Stepwise editing of a nanobody against a Pseudomonas galactosyldiacylglycerol synthase

The target is galactosyldiacylglycerol synthase from Pseudomonas, possibly a single domain of it: MNHSIMGVVPDEDFASFEEALPLSTQELMEIMGWEKLQDCVFDYLLTEEQVSEIEDATGQKMPPHLNLFLTSHE

The starting nanobody, numbered sequentially along its chain, is: QVQLVESGGGLVQAGGSLRLSCAASGFTSSHTTLAWFRRAPGKEREFVAAIKLISGSTFYTDSVKGRFTISRDHAKNTVSLQMNSLRPEDTAVYYCATWDYYRQEFYWGQGTRVTVSA

Folding the sequences together gives this model.
Amino acid sequence: MNHSIMGVVPDEDFASFEEALPLSTQELMEIMGWEKLQDCVFDYLLTEEQVSEIEDATGQKMPPHLNLFLTSHE
Amino acid sequence: QVQLVESGGGLVQAGGSLRLSCAASGFTSSHTTLAWFRRAPGKEREFVAAIKLISGSTFYTDSVKGRFTISRDHAKNTVSLQMNSLRPEDTAVYYCATWDYYRQEFYWGQGTRVTVSA
Repeated sequence: MNHSIMGVVPDEDFASFEEALPLSTQELMEIMGWEKLQDCVFDYLLTEEQVSEIEDATGQKMPPHLNLFLTSHE
Repeated sequence: QVQLVESGGGLVQAGGSLRLSCAASGFTSSHTTLAWFRRAPGKEREFVAAIKLISGSTFYTDSVKGRFTISRDHAKNTVSLQMNSLRPEDTAVYYCATWDYYRQEFYWGQGTRVTVSA
């Protein structure tokens, strides 16, 4: 399972940012509050807290002023 | 606004096949995954399969891998679930669903009944 964060400028429909997340699905379950692994099949708009937890866990820095969402692929 | 309508359920003998369809309308950019769930008598609703509507990437629960295939028909704006090698334990009401990531809510169809007899 491969996880990515995607960023969209508010009021636009196109991603202007995409970056792979070096996190396991299990680590993301903790951050996202998922009860089951299959919850990852949907896309999620990330809260400021969830973005901060991802940055802390990965060392990555996410661009400000974008709507950020989590997506997954096999 | 979002409407999901399942069809294709019925009675089938074990080892048989059925193809379910989900007609979807009213989707926006925040509806990027369509999934099938099922509810067997006396059990909670469980995940079956999902497809990413743009990339076509698919997901399956372990008990249906190799038997069920989810696919999208862009021309008909439908998502289908081909169910082969059916078993009595596949007996359930099957629902299609989508998650709206801006509204943070699920939208569900009314379901289609599948009965697999021994």

Every structure and binding outcome described here is computed rather than measured.

The first step makes the edits K52H and T58R. In the binder's CDR2, Lys52 forms a salt bridge with target Asp43 and a hydrogen bond to the backbone of target Val41, while Thr58 grazes target Glu74. Predicted binding is essentially unchanged, and the starting design remains the parent sequence. His52 hydrogen-bonds to Asp43, which may partly replace the lysine's interactions, and Arg58 stays peripheral.

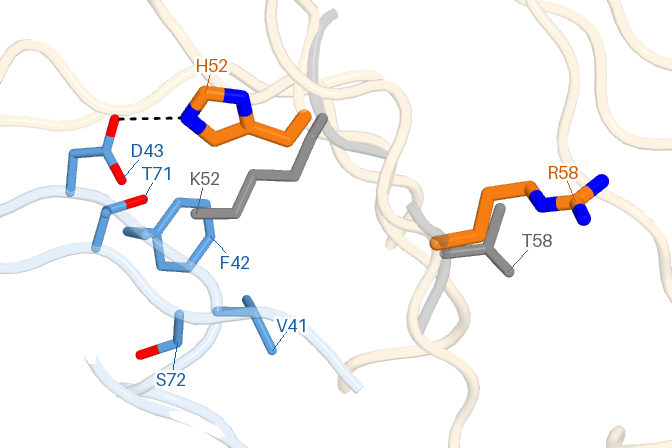
K52H and T58R, with old side chains in gray, new ones in orange, and target residues including Val41 and Asp43 in blue. These views use one predicted model apiece and draw its polar contacts as dashes; the text counts only contacts that most of the models share.

In CDR3, W99L replaces a tryptophan that lies against target Phe42 and Tyr44 and bonds to the Asp43 backbone, and Q104D replaces a glutamine brushing target Leu45. The predicted effect is neutral, so neither edit is kept. Leu99 retains the aromatic contacts without the hydrogen bond, suggesting that packing matters more here. Asp104 finds no stable partner.

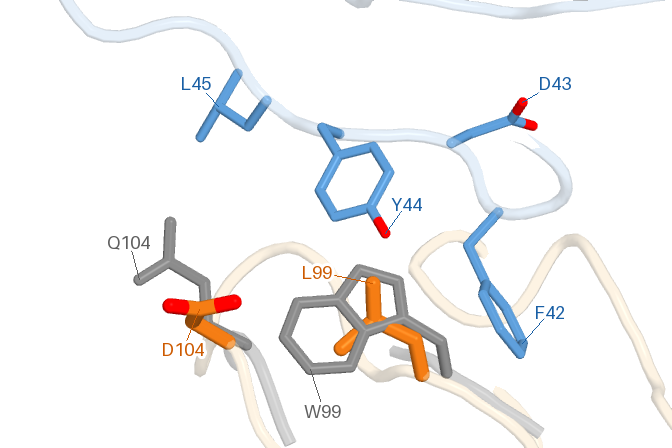
W99L and Q104D beside target Phe42, Asp43, Tyr44 and Leu45.

T32M and F59Y alter a CDR1 threonine hydrogen-bonded to target Asp43 and a CDR2 phenylalanine resting on target Met1, Val41 and Glu74. Predicted binding is greatly reduced. Tyr59 keeps that packing and adds a bond to the target's Ser72 backbone, but Met32 only skims Asp43, which also loses contact with binder Tyr101. Poorer engagement of this aspartate is a plausible cause.

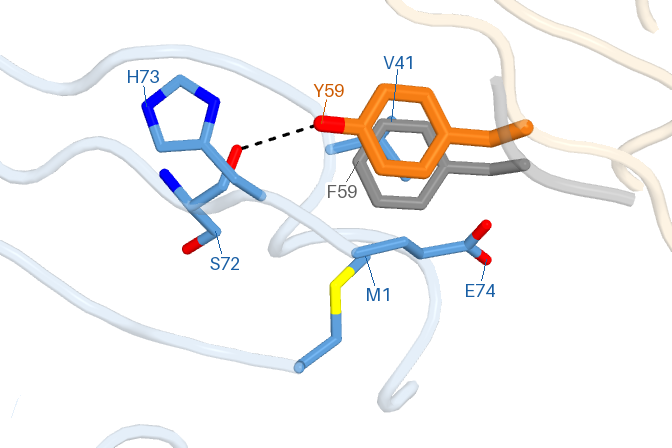
F59Y among target Met1, Val41, Ser72 and Glu74.

The next step pairs S29E, at a CDR1 serine scarcely reaching target Asp13, with K52G, at the lysine bonded to target Val41 and Asp43. The predicted effect is negative. Neither new residue holds a steady contact, and the missing lysine interactions probably outweigh new contacts from binder Tyr101 and Gln104 to target Leu45.

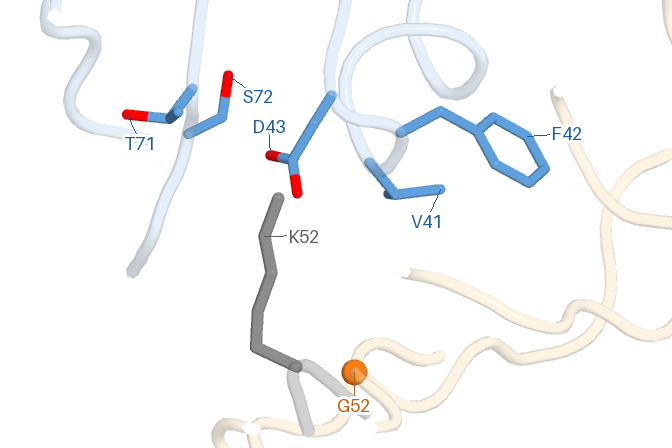
K52G near target Val41, Phe42 and Asp43.

K52T replaces the same salt-bridging lysine, while S55H changes a CDR2 serine at the edge of target His73. Predicted binding falls sharply. His55 settles against His73, but Thr52 only brushes target Val41 and Ser72. A short, neutral side chain seems unable to reach the aspartate.

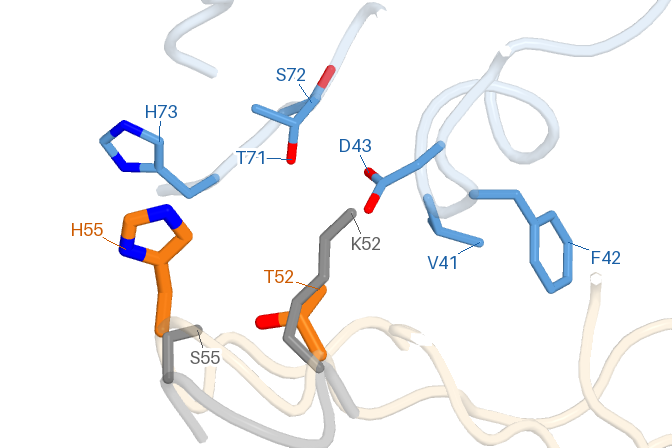
K52T and S55H with target Val41, Asp43, Ser72 and His73.

S57A and T58I change CDR2 residues that lightly touch target His73 and Glu74, respectively. Together they reduce predicted binding. Ala57 and Ile58 make the same marginal contacts, so the interface offers no clear explanation.

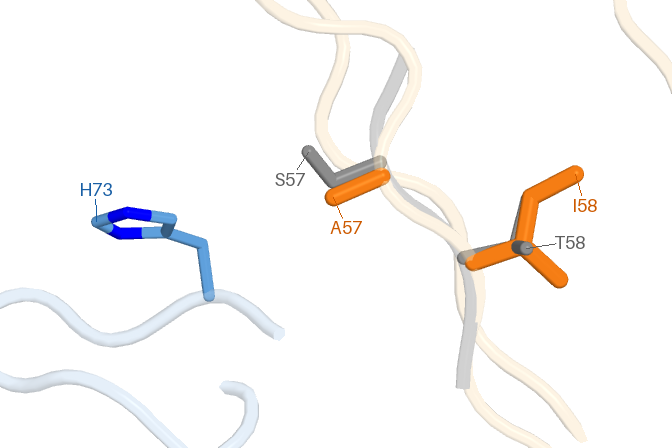
S57A and T58I near target His73.

K52H and F59Y are then combined, replacing the lysine paired with target Asp43 and the ring covering target Met1, Val41 and Glu74. The predicted effect is negative. His52 again bonds to Asp43, while Tyr59 loses Glu74. Since histidine is tolerated in the first step, suspicion falls on the tyrosine, although it is not tested alone.

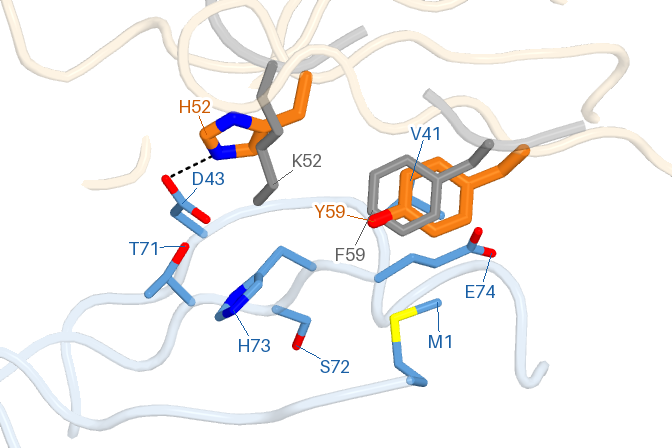
K52H and F59Y with target Met1, Val41, Asp43 and Glu74.

T32N changes the threonine bonded to target Asp43, and Y101W enlarges a CDR3 ring lying on target Asp43 and Tyr44. Predicted binding is reduced. Asn32 preserves the hydrogen bond and Trp101 extends to target Leu45 and Phe69, while binder Phe59 loses target Glu74. The larger ring may shift the fit, but the contacts leave the cause uncertain.

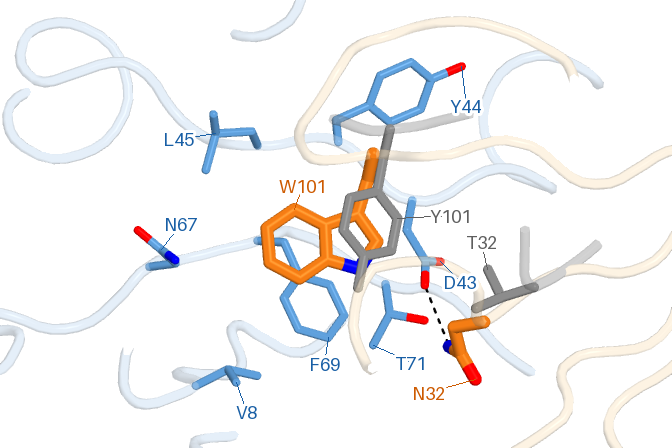
T32N and Y101W beside target Asp43, Tyr44, Leu45 and Phe69.

K52F is tried with F106W, affecting the lysine that bridges to target Asp43 and a CDR3 phenylalanine resting against target Phe42. The predicted effect is strongly negative. No reliable arrangement of the complex emerges, so lost charge pairing and crowding by larger rings are only possible explanations.

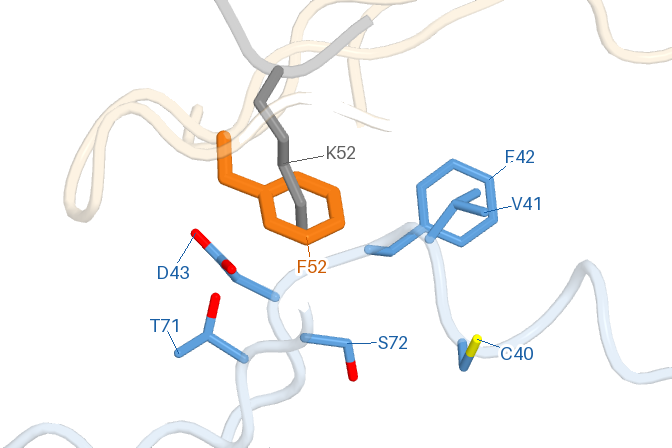
K52F near target Val41, Phe42 and Asp43.

T32S, K52A and Y101H all change partners of target Asp43, which respectively supply a hydrogen bond, a salt bridge and packing. Predicted binding is much reduced. The nanobody cannot be placed with confidence, perhaps because so much around the aspartate is disturbed at once.

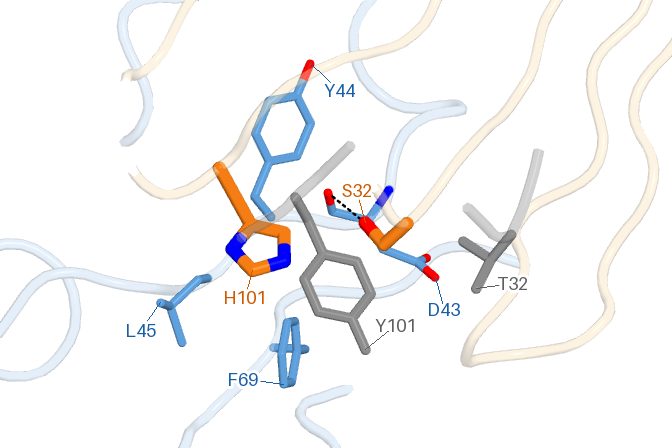
T32S and Y101H with target Asp43, Tyr44 and Leu45.

Another step joins K52A to S55Y and Y102H. In the parent sequence, Lys52 pairs with target Asp43, Ser55 grazes target His73, and Tyr102 in CDR3 leans on target Leu45. A large reduction in predicted binding follows, and the binding geometry is again unresolved. Loss of the lysine is the common element with the preceding step, though the other edits may contribute.

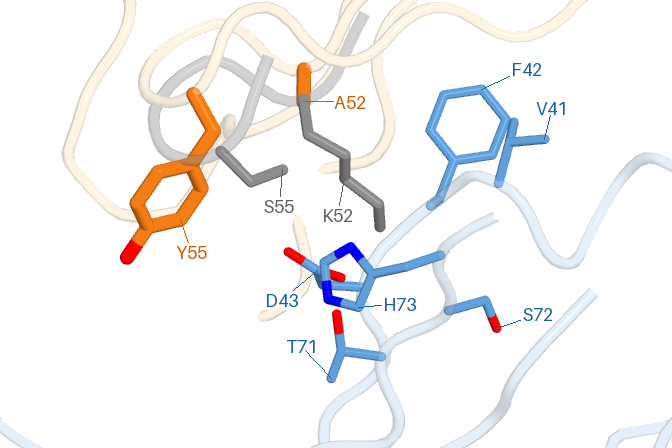
K52A and S55Y near target Val41, Asp43 and His73.

T33I replaces a CDR1 threonine that bonds to the target's Val41 backbone and touches its Phe42, while S55D changes the serine beside target His73. The predicted effect is negative. Asp55 gains a hydrogen bond to His73, but Ile33, lacking a hydroxyl, keeps only the packing. Binder Ala35 and Ala50 also lose contact, suggesting a looser fit around target Val41 and Phe42.

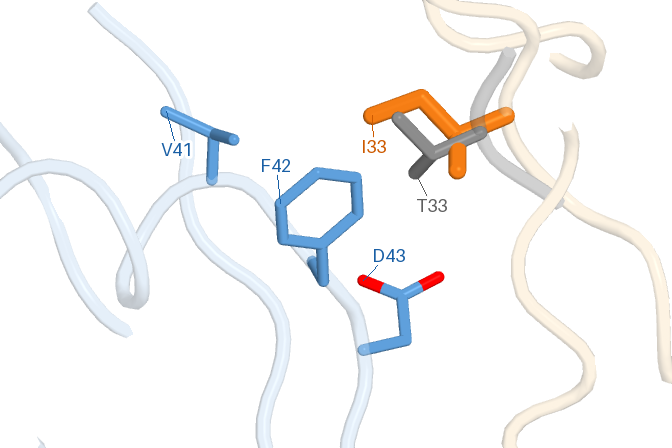
T33I beside target Val41, Phe42 and Asp43.

S55D next accompanies F59Y, at the serine near target His73 and the ring on target Met1, Val41 and Glu74. Predicted binding is reduced. Asp55 again bonds to His73, and Tyr59 exchanges Met1 for target Gln38. Every design containing Tyr59 fares worse, hinting that its hydroxyl suits this partly nonpolar surface poorly.

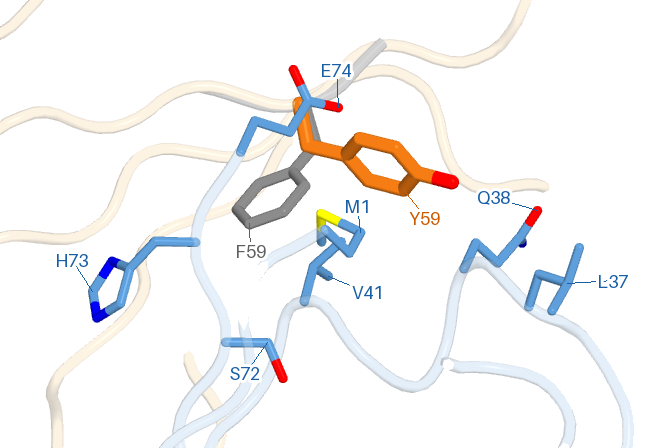
F59Y with target Met1, Gln38, Val41 and Glu74.

I54Y, S55D and Y101M are made together. Ile54 in CDR2 has no consistent partner, Ser55 skims target His73, and Tyr101 lies on target Asp43 and Tyr44. Predicted binding is improved, and this design becomes the parent sequence. Tyr54 hydrogen-bonds to target Asp43 and Thr71, Asp55 bonds to His73, and flexible Met101 keeps the earlier packing while reaching target Phe69. Binder Tyr102 also meets Phe69, and binder Glu44 forms a salt bridge with target Lys36. Recruiting the idle position 54 is an attractive explanation, but the credit cannot be divided among the edits.

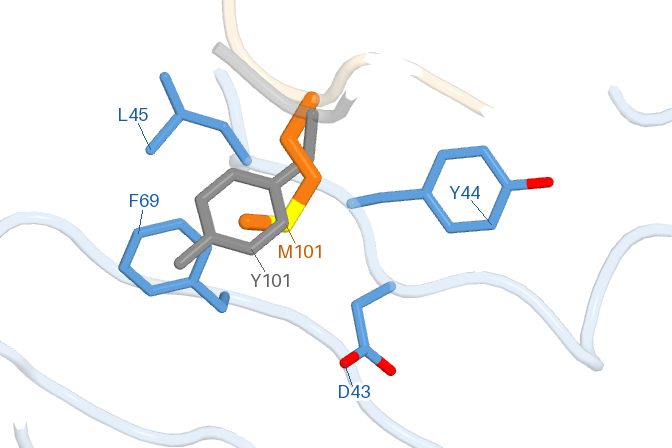
Y101M among target Asp43, Tyr44, Leu45 and Phe69.

On this background, T32Q and W99D replace the threonine bonded to target Asp43 and the tryptophan against target Phe42 and Tyr44. The predicted effect is large and negative. Gln32 hardly reaches Asp43, and Asp99 retains only Phe42. Given the earlier tolerance of leucine at 99, a small charged group probably suits this aromatic patch badly, especially beside an acidic target residue.

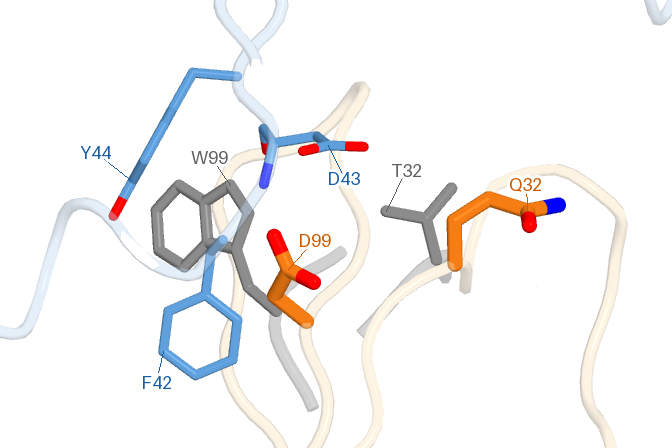
T32Q and W99D with target Phe42, Asp43 and Tyr44.

M101Y restores tyrosine where methionine touches target Asp43, Tyr44 and Phe69, and F106L shrinks a partner of target Phe42. Predicted binding is about the same, and the parent sequence stands. Tyr101 contacts only Phe69, while Leu106 still meets Phe42. Binder Phe37 and Tyr102 lose packing as well, so this region appears to tolerate some rearrangement.

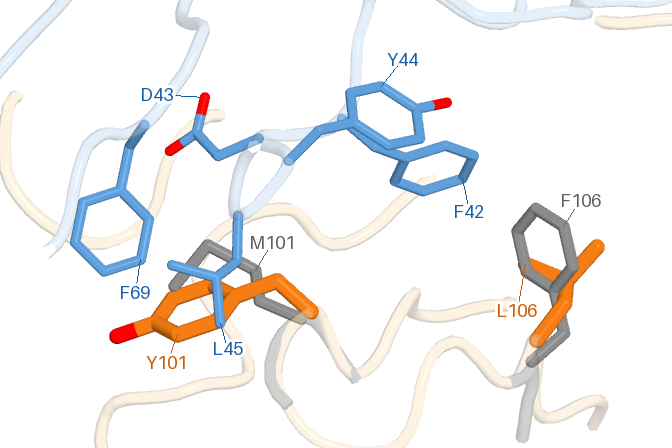
M101Y and F106L near target Phe42, Tyr44 and Phe69.

T32R and Q104L change the threonine hydrogen-bonded to target Asp43 and the glutamine grazing target Leu45. The predicted effect is positive, and both edits enter the parent sequence. Arg32 forms a salt bridge with Asp43 and lies against target Met6, while Leu104 covers target Tyr44. Charge pairing, added nonpolar contact or both may outweigh the losses, which include binder Thr33's hydrogen bond and binder Glu44's salt bridge.

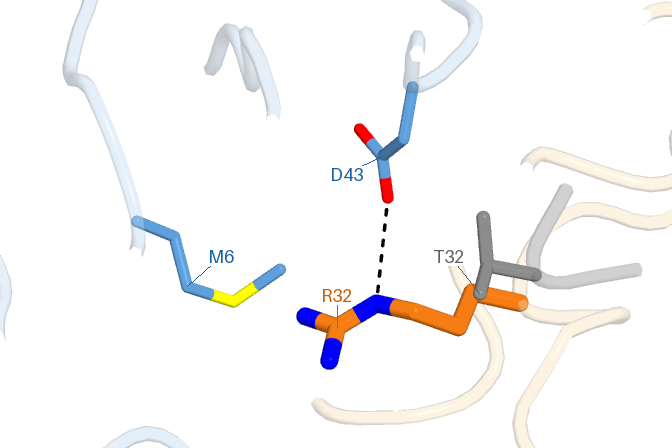
T32R beside target Met6 and Asp43.

H31D alters a CDR1 histidine without a stable target contact, and A50L enlarges a CDR2 alanine that now scarcely meets target Val41. Predicted binding is improved, and the pair is carried forward. Leu50 rests on target Val41 and Phe42, probably filling space beside these hydrophobic residues, and binder Tyr54 gains contact with target Met6. Asp31 remains unengaged, although an indirect contribution cannot be excluded.

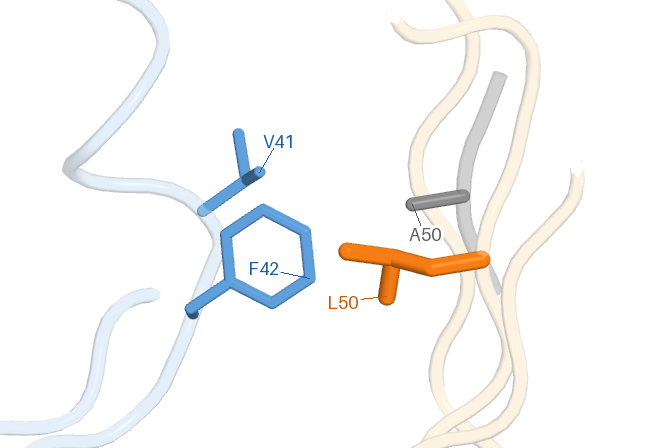
A50L beside target Val41 and Phe42.

Y54G, D55S and W99K follow. Tyr54 touches target Met6 and bonds to target Asp43 and Thr71, Asp55 now only brushes target His73, and Trp99 spans target Phe42 and Tyr44 while bonding to the Asp43 backbone. Predicted binding is greatly reduced, and the edits are discarded. Gly54 and Ser55 are disengaged, and Lys99 keeps the backbone bond without the packing. Removing both aromatic side chains probably explains much of the loss.

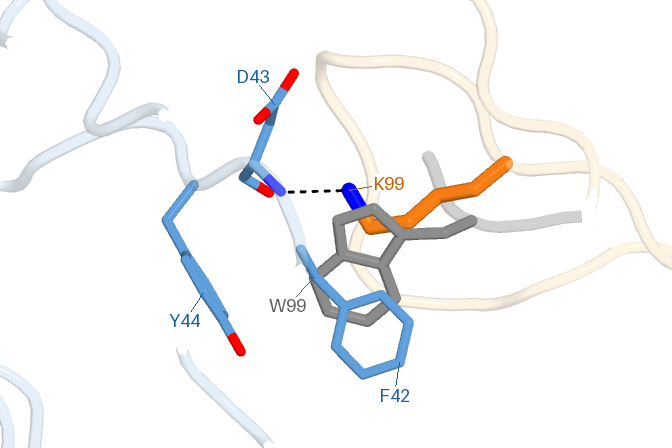
W99K near target Phe42, Asp43 and Tyr44.

The best design carries H31D, T32R, A50L, I54Y, S55D, Y101M and Q104L. Its interface is confidently modelled, and its predicted binding is greatly improved over the start. Its sequence is: QVQLVESGGGLVQAGGSLRLSCAASGFTSSDRTLAWFRRAPGKEREFVALIKLYDGSTFYTDSVKGRFTISRDHAKNTVSLQMNSLRPEDTAVYYCATWDMYRLEFYWGQGTRVTVSA

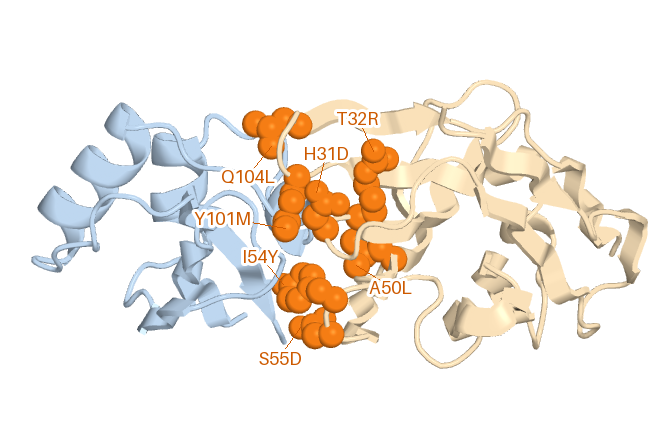
The whole final complex, with the target in pale blue, the binder in pale orange and side chains that differ from the start as orange spheres.

The predictions favor a binder that covers the target's Val41, Phe42 and Tyr44 with hydrophobic side chains while offering polar partners to its Asp43. Binder Phe37, Phe47, Leu50, Phe59, Trp99, Leu104 and Phe106 provide the cover, assisted by Thr33, and Met101 and Tyr102 extend it to target Phe69. Leucine appears acceptable at 99 and 106. Target Asp43 is best served by a long, positive side chain at binder position 52 and a far-reaching hydrogen-bond donor such as Tyr54. Arginine at 32 belongs to a favorable step, although its salt bridge is not among the final design's contacts.

The same predictions, all drawn from combined edits, argue against small residues or phenylalanine at binder position 52, charged residues at 99, and glycine at 54. More tentatively, they disfavor tyrosine at 59, isoleucine at 33 and neutral replacements for Thr32. Extra contacts at the rim, around target His73, do not appear to compensate for a poorer fit to the target's central stretch from Val41 to Tyr44.